Substitutions in an antibody Fv against the toxin RelE

The target was the bacterial addiction module toxin RelE.

Target sequence: MRIVETPVFSRRVAELLSDDEYRVLQLRLLHSPETGRVIVRTGGARKVRWALPRTGKSRGVRVIYYYAAADGVIYMLAAYAKTEQRDLTSSQKNALRMIIAGFVGLTGLASRLDTVSRANLHA

Starting antibody Fv: VH: EVQLVQSGAEVKKPGSSVKVSCKASGGSSSGYLFSWVRQAPGQGLEWMGGIVPISGATNYAQKFQGRVTITADESTSTAYMELSSLRSEDTAVYYCARADILLLQLDSWGQGTLVTVSS VL: NFMLTQPHSVSESPGKTVTISCTRSSGSIGSDDFYWYQQRPGSAPTTVIYRDDLRPSGVPDRFSGSIDSSSNSASLTISGLKTEDEADYYCQSQDDSDLSYVFGGGTKLTVL

The predicted pose of the binder on its target:
Amino acid sequence: MRIVETPVFSRRVAELLSDDEYRVLQLRLLHSPETGRVIVRTGGARKVRWALPRTGKSRGVRVIYYYAAADGVIYMLAAYAKTEQRDLTSSQKNALRMIIAGFVGLTGLASRLDTVSRANLHA
Amino acid sequence: EVQLVQSGAEVKKPGSSVKVSCKASGGSSSGYLFSWVRQAPGQGLEWMGGIVPISGATNYAQKFQGRVTITADESTSTAYMELSSLRSEDTAVYYCARADILLLQLDSWGQGTLVTVSS
Amino acid sequence: NFMLTQPHSVSESPGKTVTISCTRSSGSIGSDDFYWYQQRPGSAPTTVIYRDDLRPSGVPDRFSGSIDSSSNSASLTISGLKTEDEADYYCQSQDDSDLSYVFGGGTKLTVL
Repeated sequence: MRIVETPVFSRRVAELLSDDEYRVLQLRLLHSPETGRVIVRTGGARKVRWALPRTGKSRGVRVIYYYAAADGVIYMLAAYAKTEQRDLTSSQKNALRMIIAGFVGLTGLASRLDTVSRANLHA
Repeated sequence: EVQLVQSGAEVKKPGSSVKVSCKASGGSSSGYLFSWVRQAPGQGLEWMGGIVPISGATNYAQKFQGRVTITADESTSTAYMELSSLRSEDTAVYYCARADILLLQLDSWGQGTLVTVSS
Repeated sequence: NFMLTQPHSVSESPGKTVTISCTRSSGSIGSDDFYWYQQRPGSAPTTVIYRDDLRPSGVPDRFSGSIDSSSNSASLTISGLKTEDEADYYCQSQDDSDLSYVFGGGTKLTVL
């Protein structure tokens, strides 16, 4: 089971979670990849609310990901703060659907991303 | 931080085709949408189509369906737009632009490629 | 399946405030986000507002965006106008049926 991050996700998660907090999220998803609820009309993107106690009252990070069960890969697509309480627009859901359709339909795509992801994964 | 560098200006005859390239430097193209937008002299911006390079998925504006082909080469971080059956009204600056797939903001633009169609 | 209509030109004096409108022809303006781009002559566009009212890093806070559901329009407001703000401004949204990008016709801002 592997985790693959988009560059957008990597930037946002570094802004929103400490390394230790993100490691806990990674371990949760590696153990229970279907924790997040499926977002309708995205072809299987999932949203998980991730809230760990922090200094102050800052809580509630949303993480959008796709679990490619056949390939054993979790694609981390986006992260945003609870204070950005905007629901995904129809166009954003359509964009997720286009990306996810590509992951499902393309042999070898996970291999190319796996090379990049090993550079991005934390030990 | 990411720079989009496009191929050079071209002069074409009516009825021919043009292929413009757009290379992303300084970063991965994974998880981005690449769009092609043109601008005729003195006119507004007109979206032509886009591609998601990681999957190869494309979408095209109805006006250009059948004349435009957008492709990508992930190994070189390069997107391509080919426009066929050129006419004088296709004279324009052709921009590539990159969007974050979830913000859909066109946050990086190439320098533009002037394509002149004349006899 | 919709058009975005902008005024062809607007002008105003330095230090004043200008508002550029962008009206959606059909369907609710709240269906998707709006974006605003600035384009100076000979240059590629740059984003000044994304997702209706957010500013990218480096864009001054005198640029603001808003949505008015009653008029089915988006607006870009520039306060404290500077001569460097003279440019073309485009609104943009998406058609959610196919993820196509729809641009307004553009507005030429002249700062006199």

All structures and binding outcomes described here were predicted by computation, and none was measured.

The first variant changed heavy-chain Ser28 to Thr and heavy-chain Leu104 to Phe, numbering sequentially along each chain. The predicted effect was negative. Ser28 had only grazed target Pro7, while Leu104 had rested against target Ser91 and Gln92. The variant could not be placed reliably on the target, so its contacts were unknown. A rigid ring may have fitted poorly where the leucine sat, but either substitution could have been responsible. The starting design remained the parent.

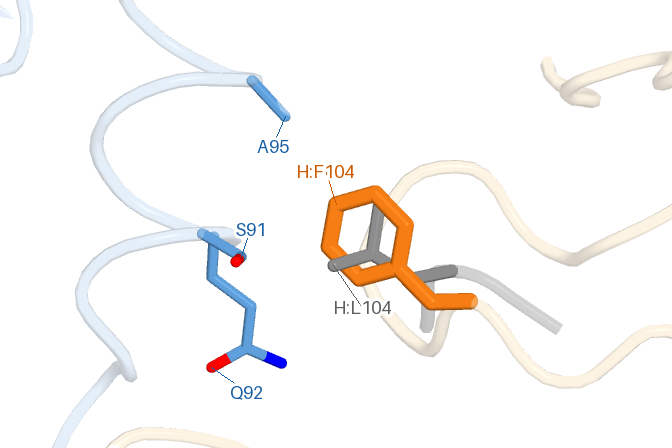
Heavy-chain Leu104 to Phe beside target Ser91, Gln92 and Ala95, with the old side chain in gray, the new one in orange and target residues in blue. Here and below, any dashes link polar atoms that lie close in one sampled model; the text goes by what most predictions agree on, which may be fewer bonds.

Heavy-chain Gly31 to Phe, together with light-chain Asp53 to Glu, had a positive predicted effect. Lacking a side chain, Gly31 in CDR-H1 had scarcely reached target Ile99, whereas the phenylalanine lay against target Thr6, Pro7 and Phe103. In CDR-L2, Asp53 had formed a salt bridge with target Arg86, and the glutamate kept no stable contact. Covering a largely nonpolar patch with an aromatic ring plausibly outweighed the lost charge pair. This variant became the parent.

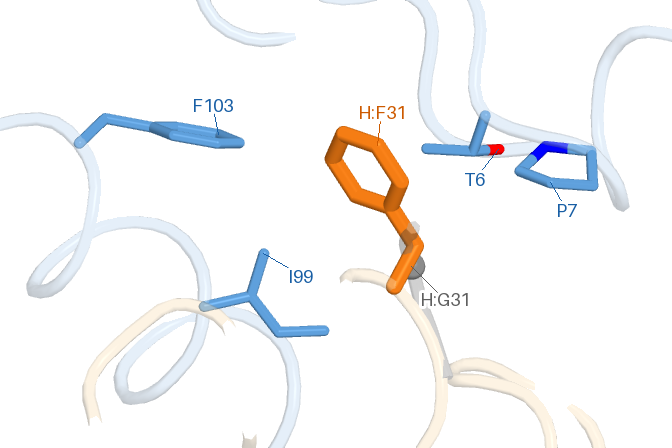
Heavy-chain Gly31 to Phe, with target Thr6, Pro7, Ile99 and Phe103.

The next variant combined heavy-chain Val52 to Ile with light-chain Leu99 to Val, and the predicted effect was neutral. In CDR-H2, the isoleucine met target Met98 and Ile99 just as the valine had. In CDR-L3, Leu99 had touched target Met98, and Val99 reached target Asn94 and Ala95 as well. Both exchanges preserved hydrophobic character, and the wider contact brought no evident net benefit. The parent was kept.

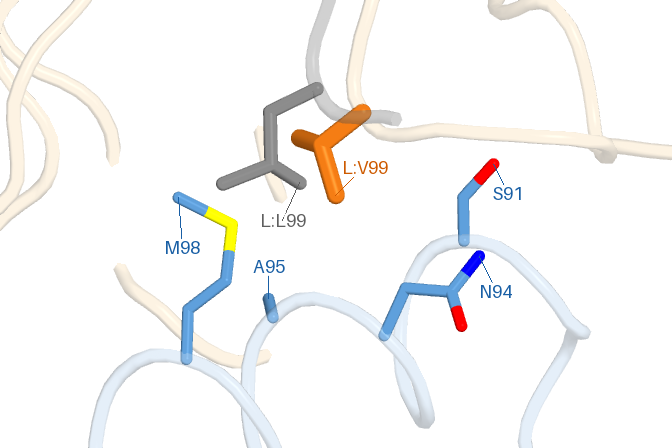
Light-chain Leu99 to Val, with target Ser91, Asn94, Ala95 and Met98.

For heavy-chain Phe31 to Lys with light-chain Arg51 to Thr, the predicted effect was strongly negative. In the parent, Phe31 covered target Thr6, Pro7 and Phe103, while Arg51 in CDR-L2 hydrogen-bonded to target Gln85 and sat near the like charge of target Arg86. No dependable binding arrangement emerged for the variant. Any relief of charge repulsion was presumably outweighed by losing the ring, the hydrogen bond or both. Neither substitution was retained.

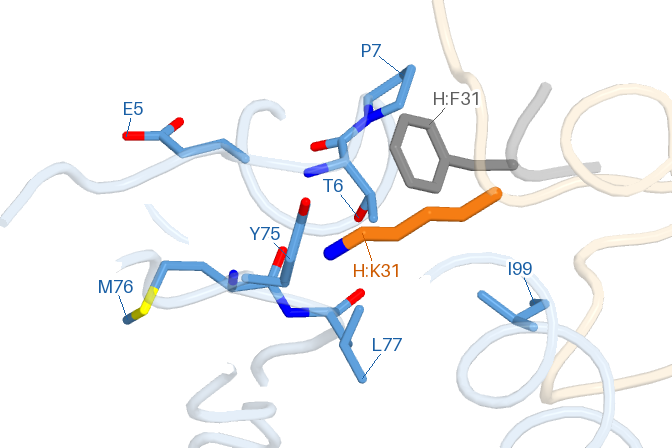
Heavy-chain Phe31 to Lys, overlaid on the parent's pose, near target Thr6, Pro7, Leu77 and Ile99.

Changing heavy-chain Phe31 to His and heavy-chain Ile54 to Arg produced a large negative predicted effect. Ile54 in CDR-H2 had leaned on target Ile99 and Phe103, adjoining the patch under Phe31. The modelled complex was too uncertain to show new contacts. Both substitutions brought more polar side chains to a hydrophobic surface, where shedding their water would probably be costly. The parent stayed as it was.

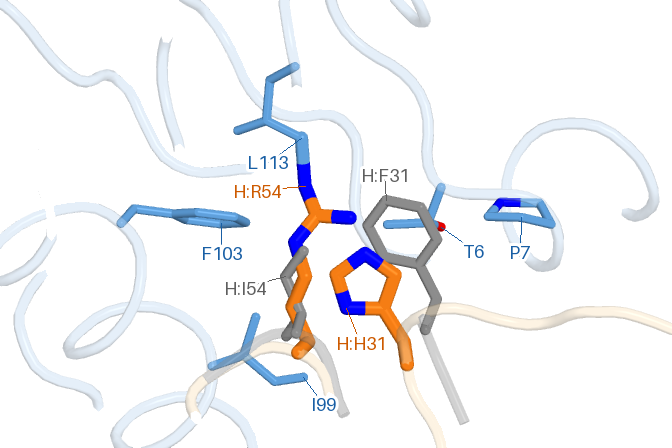
Heavy-chain Phe31 to His and Ile54 to Arg, with target Thr6, Pro7, Ile99, Phe103 and Leu113.

In CDR-L1, light-chain Asp32 to Glu and Asp33 to Asn together gave a positive predicted effect. Glu32 preserved the aspartate's hydrogen bonds to target Thr89 and Ser91, including the bond to the serine backbone, while its packing shifted from Ser91 to Thr89. Asn33 gave up a salt bridge with target Arg86 and only brushed target Gln85, Thr89 and Gln92. Elsewhere, heavy-chain Ser55 met target Ala101 and light-chain Arg51 met target Glu84, while heavy-chain Ile54 left target Phe103. The longer glutamate may have let the Fv settle differently while holding its hydrogen bonds, although the substitutions were not tested separately. Both were carried forward.

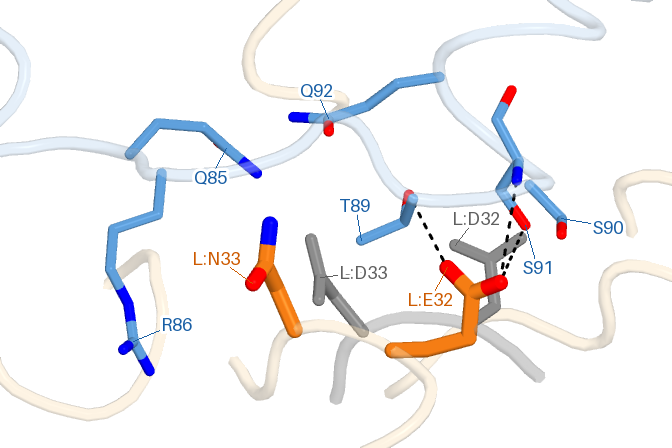
Light-chain Asp32 to Glu and Asp33 to Asn, with target Gln85, Arg86, Thr89, Ser91 and Gln92.

Heavy-chain Ser28 to Met was then paired with light-chain Asn33 to Tyr, leaving predicted binding about the same. Neither serine nor methionine at heavy-chain position 28 engaged the target consistently. The tyrosine lay against target Gln85 and Thr89 and hydrogen-bonded to Gln85 and the backbone of target Arg86. Other contacts were traded: heavy-chain Ile54 regained target Phe103, for example, but heavy-chain Phe31 lost target Pro7 and heavy-chain Ala57 lost target Met98. Gains and losses may have cancelled, and the variant was set aside.

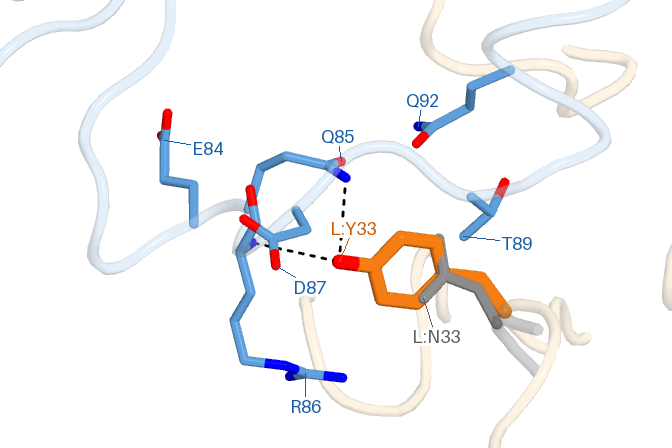
Light-chain Asn33 to Tyr, with target Gln85, Arg86, Thr89 and Gln92.

With heavy-chain Ala57 to Ile and light-chain Leu99 to Val, the predicted effect was positive. Ile57 in CDR-H2 touched target Met98, as the alanine had, but offered more nonpolar surface. Val99 kept the leucine's contact with that methionine and exchanged target Ser91 for Asn94 and Ala95. Heavy-chain Ile54 also returned to target Phe103, and light-chain Glu32 settled against target Ser91. Since the same valine had appeared in a neutral variant, Ile57 seemed the likelier contributor, though the parent and the accompanying substitution both differed. The pair entered the parent.

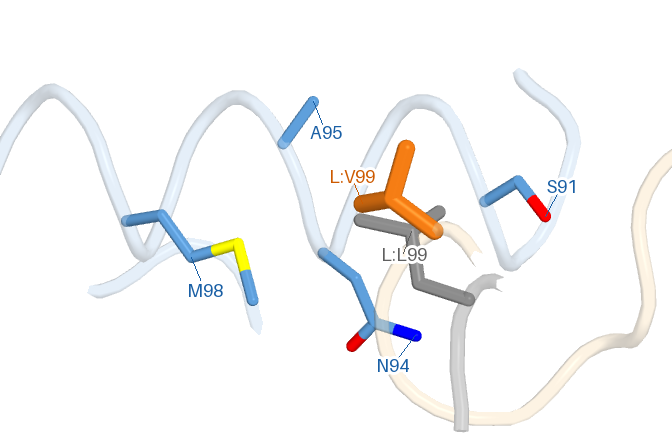
Light-chain Leu99 to Val beside target Ser91, Asn94, Ala95 and Met98.

Within CDR-H2, heavy-chain Val52 to Ala and Ile57 to Leu had a positive predicted effect. The alanine kept the valine's contact with target Met98 but no longer reached target Ile99, which heavy-chain Leu33 now touched. Leu57 stayed on Met98, and light-chain Arg51 gained a salt bridge with target Glu84. A smaller side chain beside a differently branched one may have fitted better around the methionine. This variant became the parent.

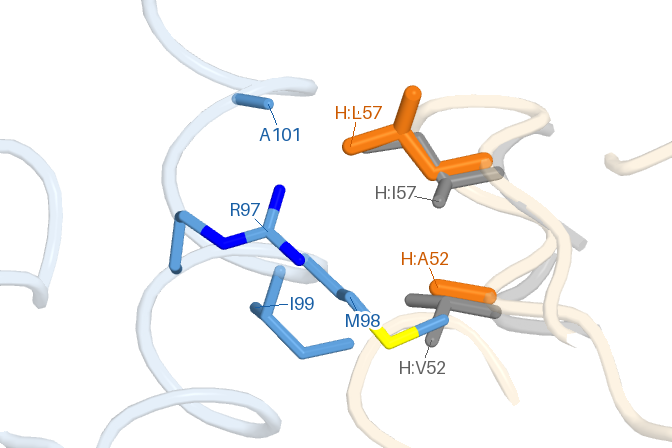
Heavy-chain Ile57 to Leu and Val52 to Ala, with target Arg97, Met98, Ile99 and Ala101.

Another variant carried heavy-chain Phe31 to Lys and heavy-chain Asp100 to Trp. Its predicted effect was strongly negative. The lysine touched target Thr6 and Leu77 but lost the ring's contacts with target Pro7 and Phe103. In CDR-H3, the tryptophan met only target Val8, as the much smaller aspartate had. Heavy-chain Ile101 gained target Leu96, but heavy-chain Tyr32 left Pro7 and the salt bridge to target Glu84 disappeared. Uncovering the nonpolar patch was a likely cause, although the tryptophan's bulk may also have mattered. The parent was retained.

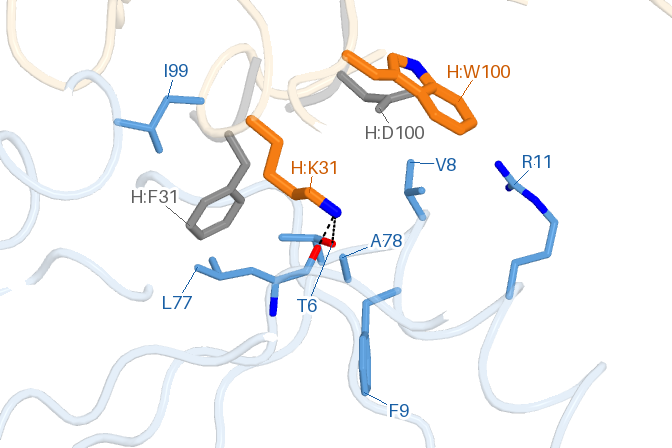
Heavy-chain Phe31 to Lys and Asp100 to Trp, with target Thr6, Val8, Arg11 and Leu77.

Heavy-chain Asp100 to Glu with light-chain Asp96 to Ser was neutral in its predicted effect. The glutamate stayed against target Val8 and reached far enough to form a salt bridge with target Arg11. In CDR-L3, Asp96 had skimmed target Ser90 and Ser91, and the serine added only a faint contact with target Asn94. Heavy-chain Leu102 picked up target Leu88, while light-chain Arg51 lost its bridge to target Glu84. One charge pair may simply have replaced another, and the parent did not change.

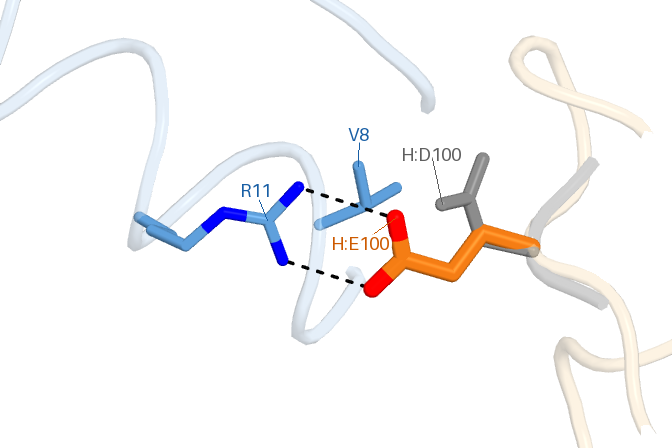
Heavy-chain Asp100 to Glu, with target Val8 and Arg11.

When heavy-chain Phe31 to Thr accompanied heavy-chain Leu102 to Lys, the predicted effect was large and negative. Threonine held on to target Thr6 but not Pro7 or Phe103. In CDR-H3, the lysine kept the backbone hydrogen bond to target Gln92, but moved from target Ala78 to Tyr80 and brought its positive charge near target Arg12. Among other shifts, heavy-chain Tyr32 left target Pro7 for Val8 and Arg11, and the salt bridge to target Glu84 was lost. Reduced hydrophobic contact and charge repulsion could each have contributed. The variant was dropped.

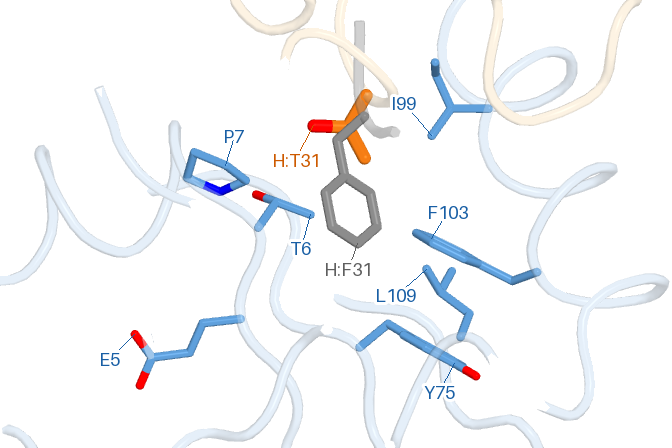
Heavy-chain Phe31 to Thr, with target Thr6, Pro7, Ile99 and Phe103.

Heavy-chain Ile101 to Pro and light-chain Gln94 to His made no appreciable difference to predicted binding. The proline in CDR-H3 retained the isoleucine's contacts with target Ala95 and Ile99 but lost target Leu77. The histidine in CDR-L3 rested on target Ser91, like the glutamine before it. The salt bridge to target Glu84 also vanished, and the contacts did not explain why these losses were tolerated. Neither substitution was adopted.

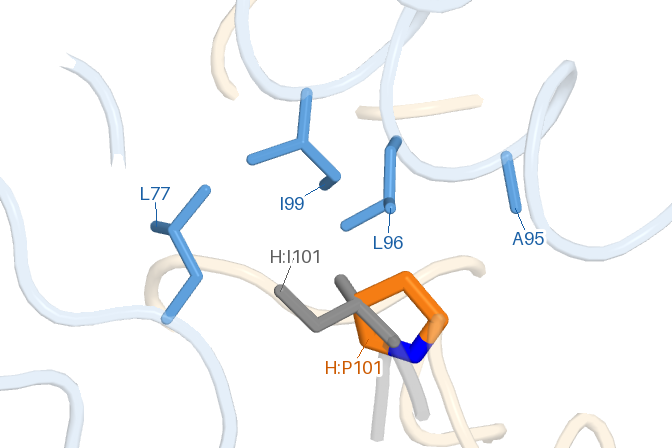
Heavy-chain Ile101 to Pro, with target Leu77, Ala95, Leu96 and Ile99.

Heavy-chain Phe31 to Gly and light-chain Val99 to Leu restored two starting residues, with a negative predicted effect. In place of the ring's packing against target Thr6, Pro7 and Phe103, glycine made only glancing contact with target Thr6, Val8 and Ile99. The leucine kept target Ala95 but traded target Asn94 and Met98 for Ser91. Heavy-chain Tyr32 and Ile101 gained contacts, while the salt bridge to target Glu84 and a backbone hydrogen bond from light-chain Asp98 to target Ser91 were lost. The result again suggested that the ring mattered, without separating it from the valine. The parent stood.

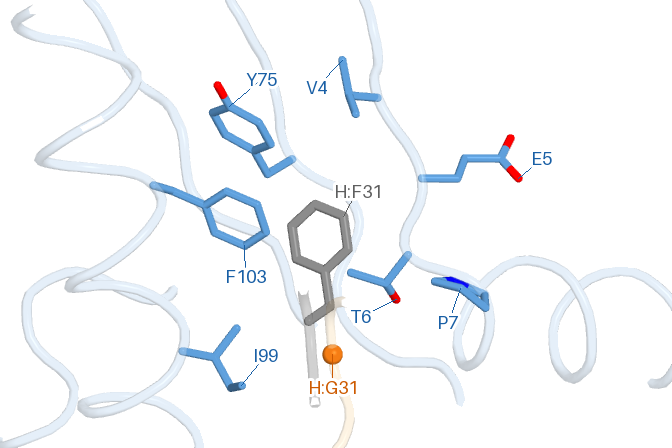
Heavy-chain Phe31 to Gly, with target Thr6, Pro7, Ile99 and Phe103.

The best design overall was therefore the variant that introduced heavy-chain Ala52 and Leu57. Relative to the start, it carried heavy-chain Gly31 to Phe, Val52 to Ala and Ala57 to Leu, plus light-chain Asp32 to Glu, Asp33 to Asn, Asp53 to Glu and Leu99 to Val. Their combined predicted effect was strongly positive, and the interface was modelled with confidence.

Final sequence: VH: EVQLVQSGAEVKKPGSSVKVSCKASGGSSSFYLFSWVRQAPGQGLEWMGGIAPISGLTNYAQKFQGRVTITADESTSTAYMELSSLRSEDTAVYYCARADILLLQLDSWGQGTLVTVSS VL: NFMLTQPHSVSESPGKTVTISCTRSSGSIGSENFYWYQQRPGSAPTTVIYRDELRPSGVPDRFSGSIDSSSNSASLTISGLKTEDEADYYCQSQDDSDVSYVFGGGTKLTVL

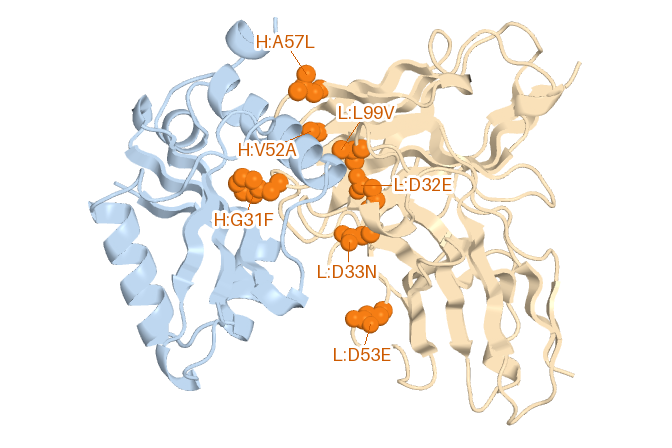
The whole final complex, with the target in pale blue, the binder in pale orange and side chains that differ from the start as orange spheres.

Against RelE, the predictions favored hydrophobic coverage of the target's nonpolar surface. The most consistent preference was for phenylalanine at heavy-chain position 31, over target Thr6, Pro7 and Phe103. Every variant that replaced it fared worse, though each also carried another substitution. Along the target helix bearing Ala95, Met98, Ile99 and Phe103, the favored side chains were aliphatic: heavy-chain Leu33, Ile54, Leu57 and Ile101, a small alanine at heavy-chain position 52, and light-chain Val99. Heavy-chain Leu102 and Leu104 extended the packing to target Ala78, Ser91 and Gln92.

On the polar side of the site, the favored design used light-chain Glu32 to hydrogen-bond with target Thr89 and Ser91, the CDR-L3 backbone to engage target Ser91 and Asn94, and light-chain Arg51 to pair with target Glu84. Salt bridges to target Arg86 appeared dispensable, and added polar contacts did not reliably improve predicted binding. The predictions argued against lysine, histidine, threonine or glycine at heavy-chain position 31. More tentatively, because the effects were never isolated, they disfavored positive charge at heavy-chain positions 54 and 102, bulky aromatics at heavy-chain positions 100 and 104, and threonine in place of light-chain Arg51.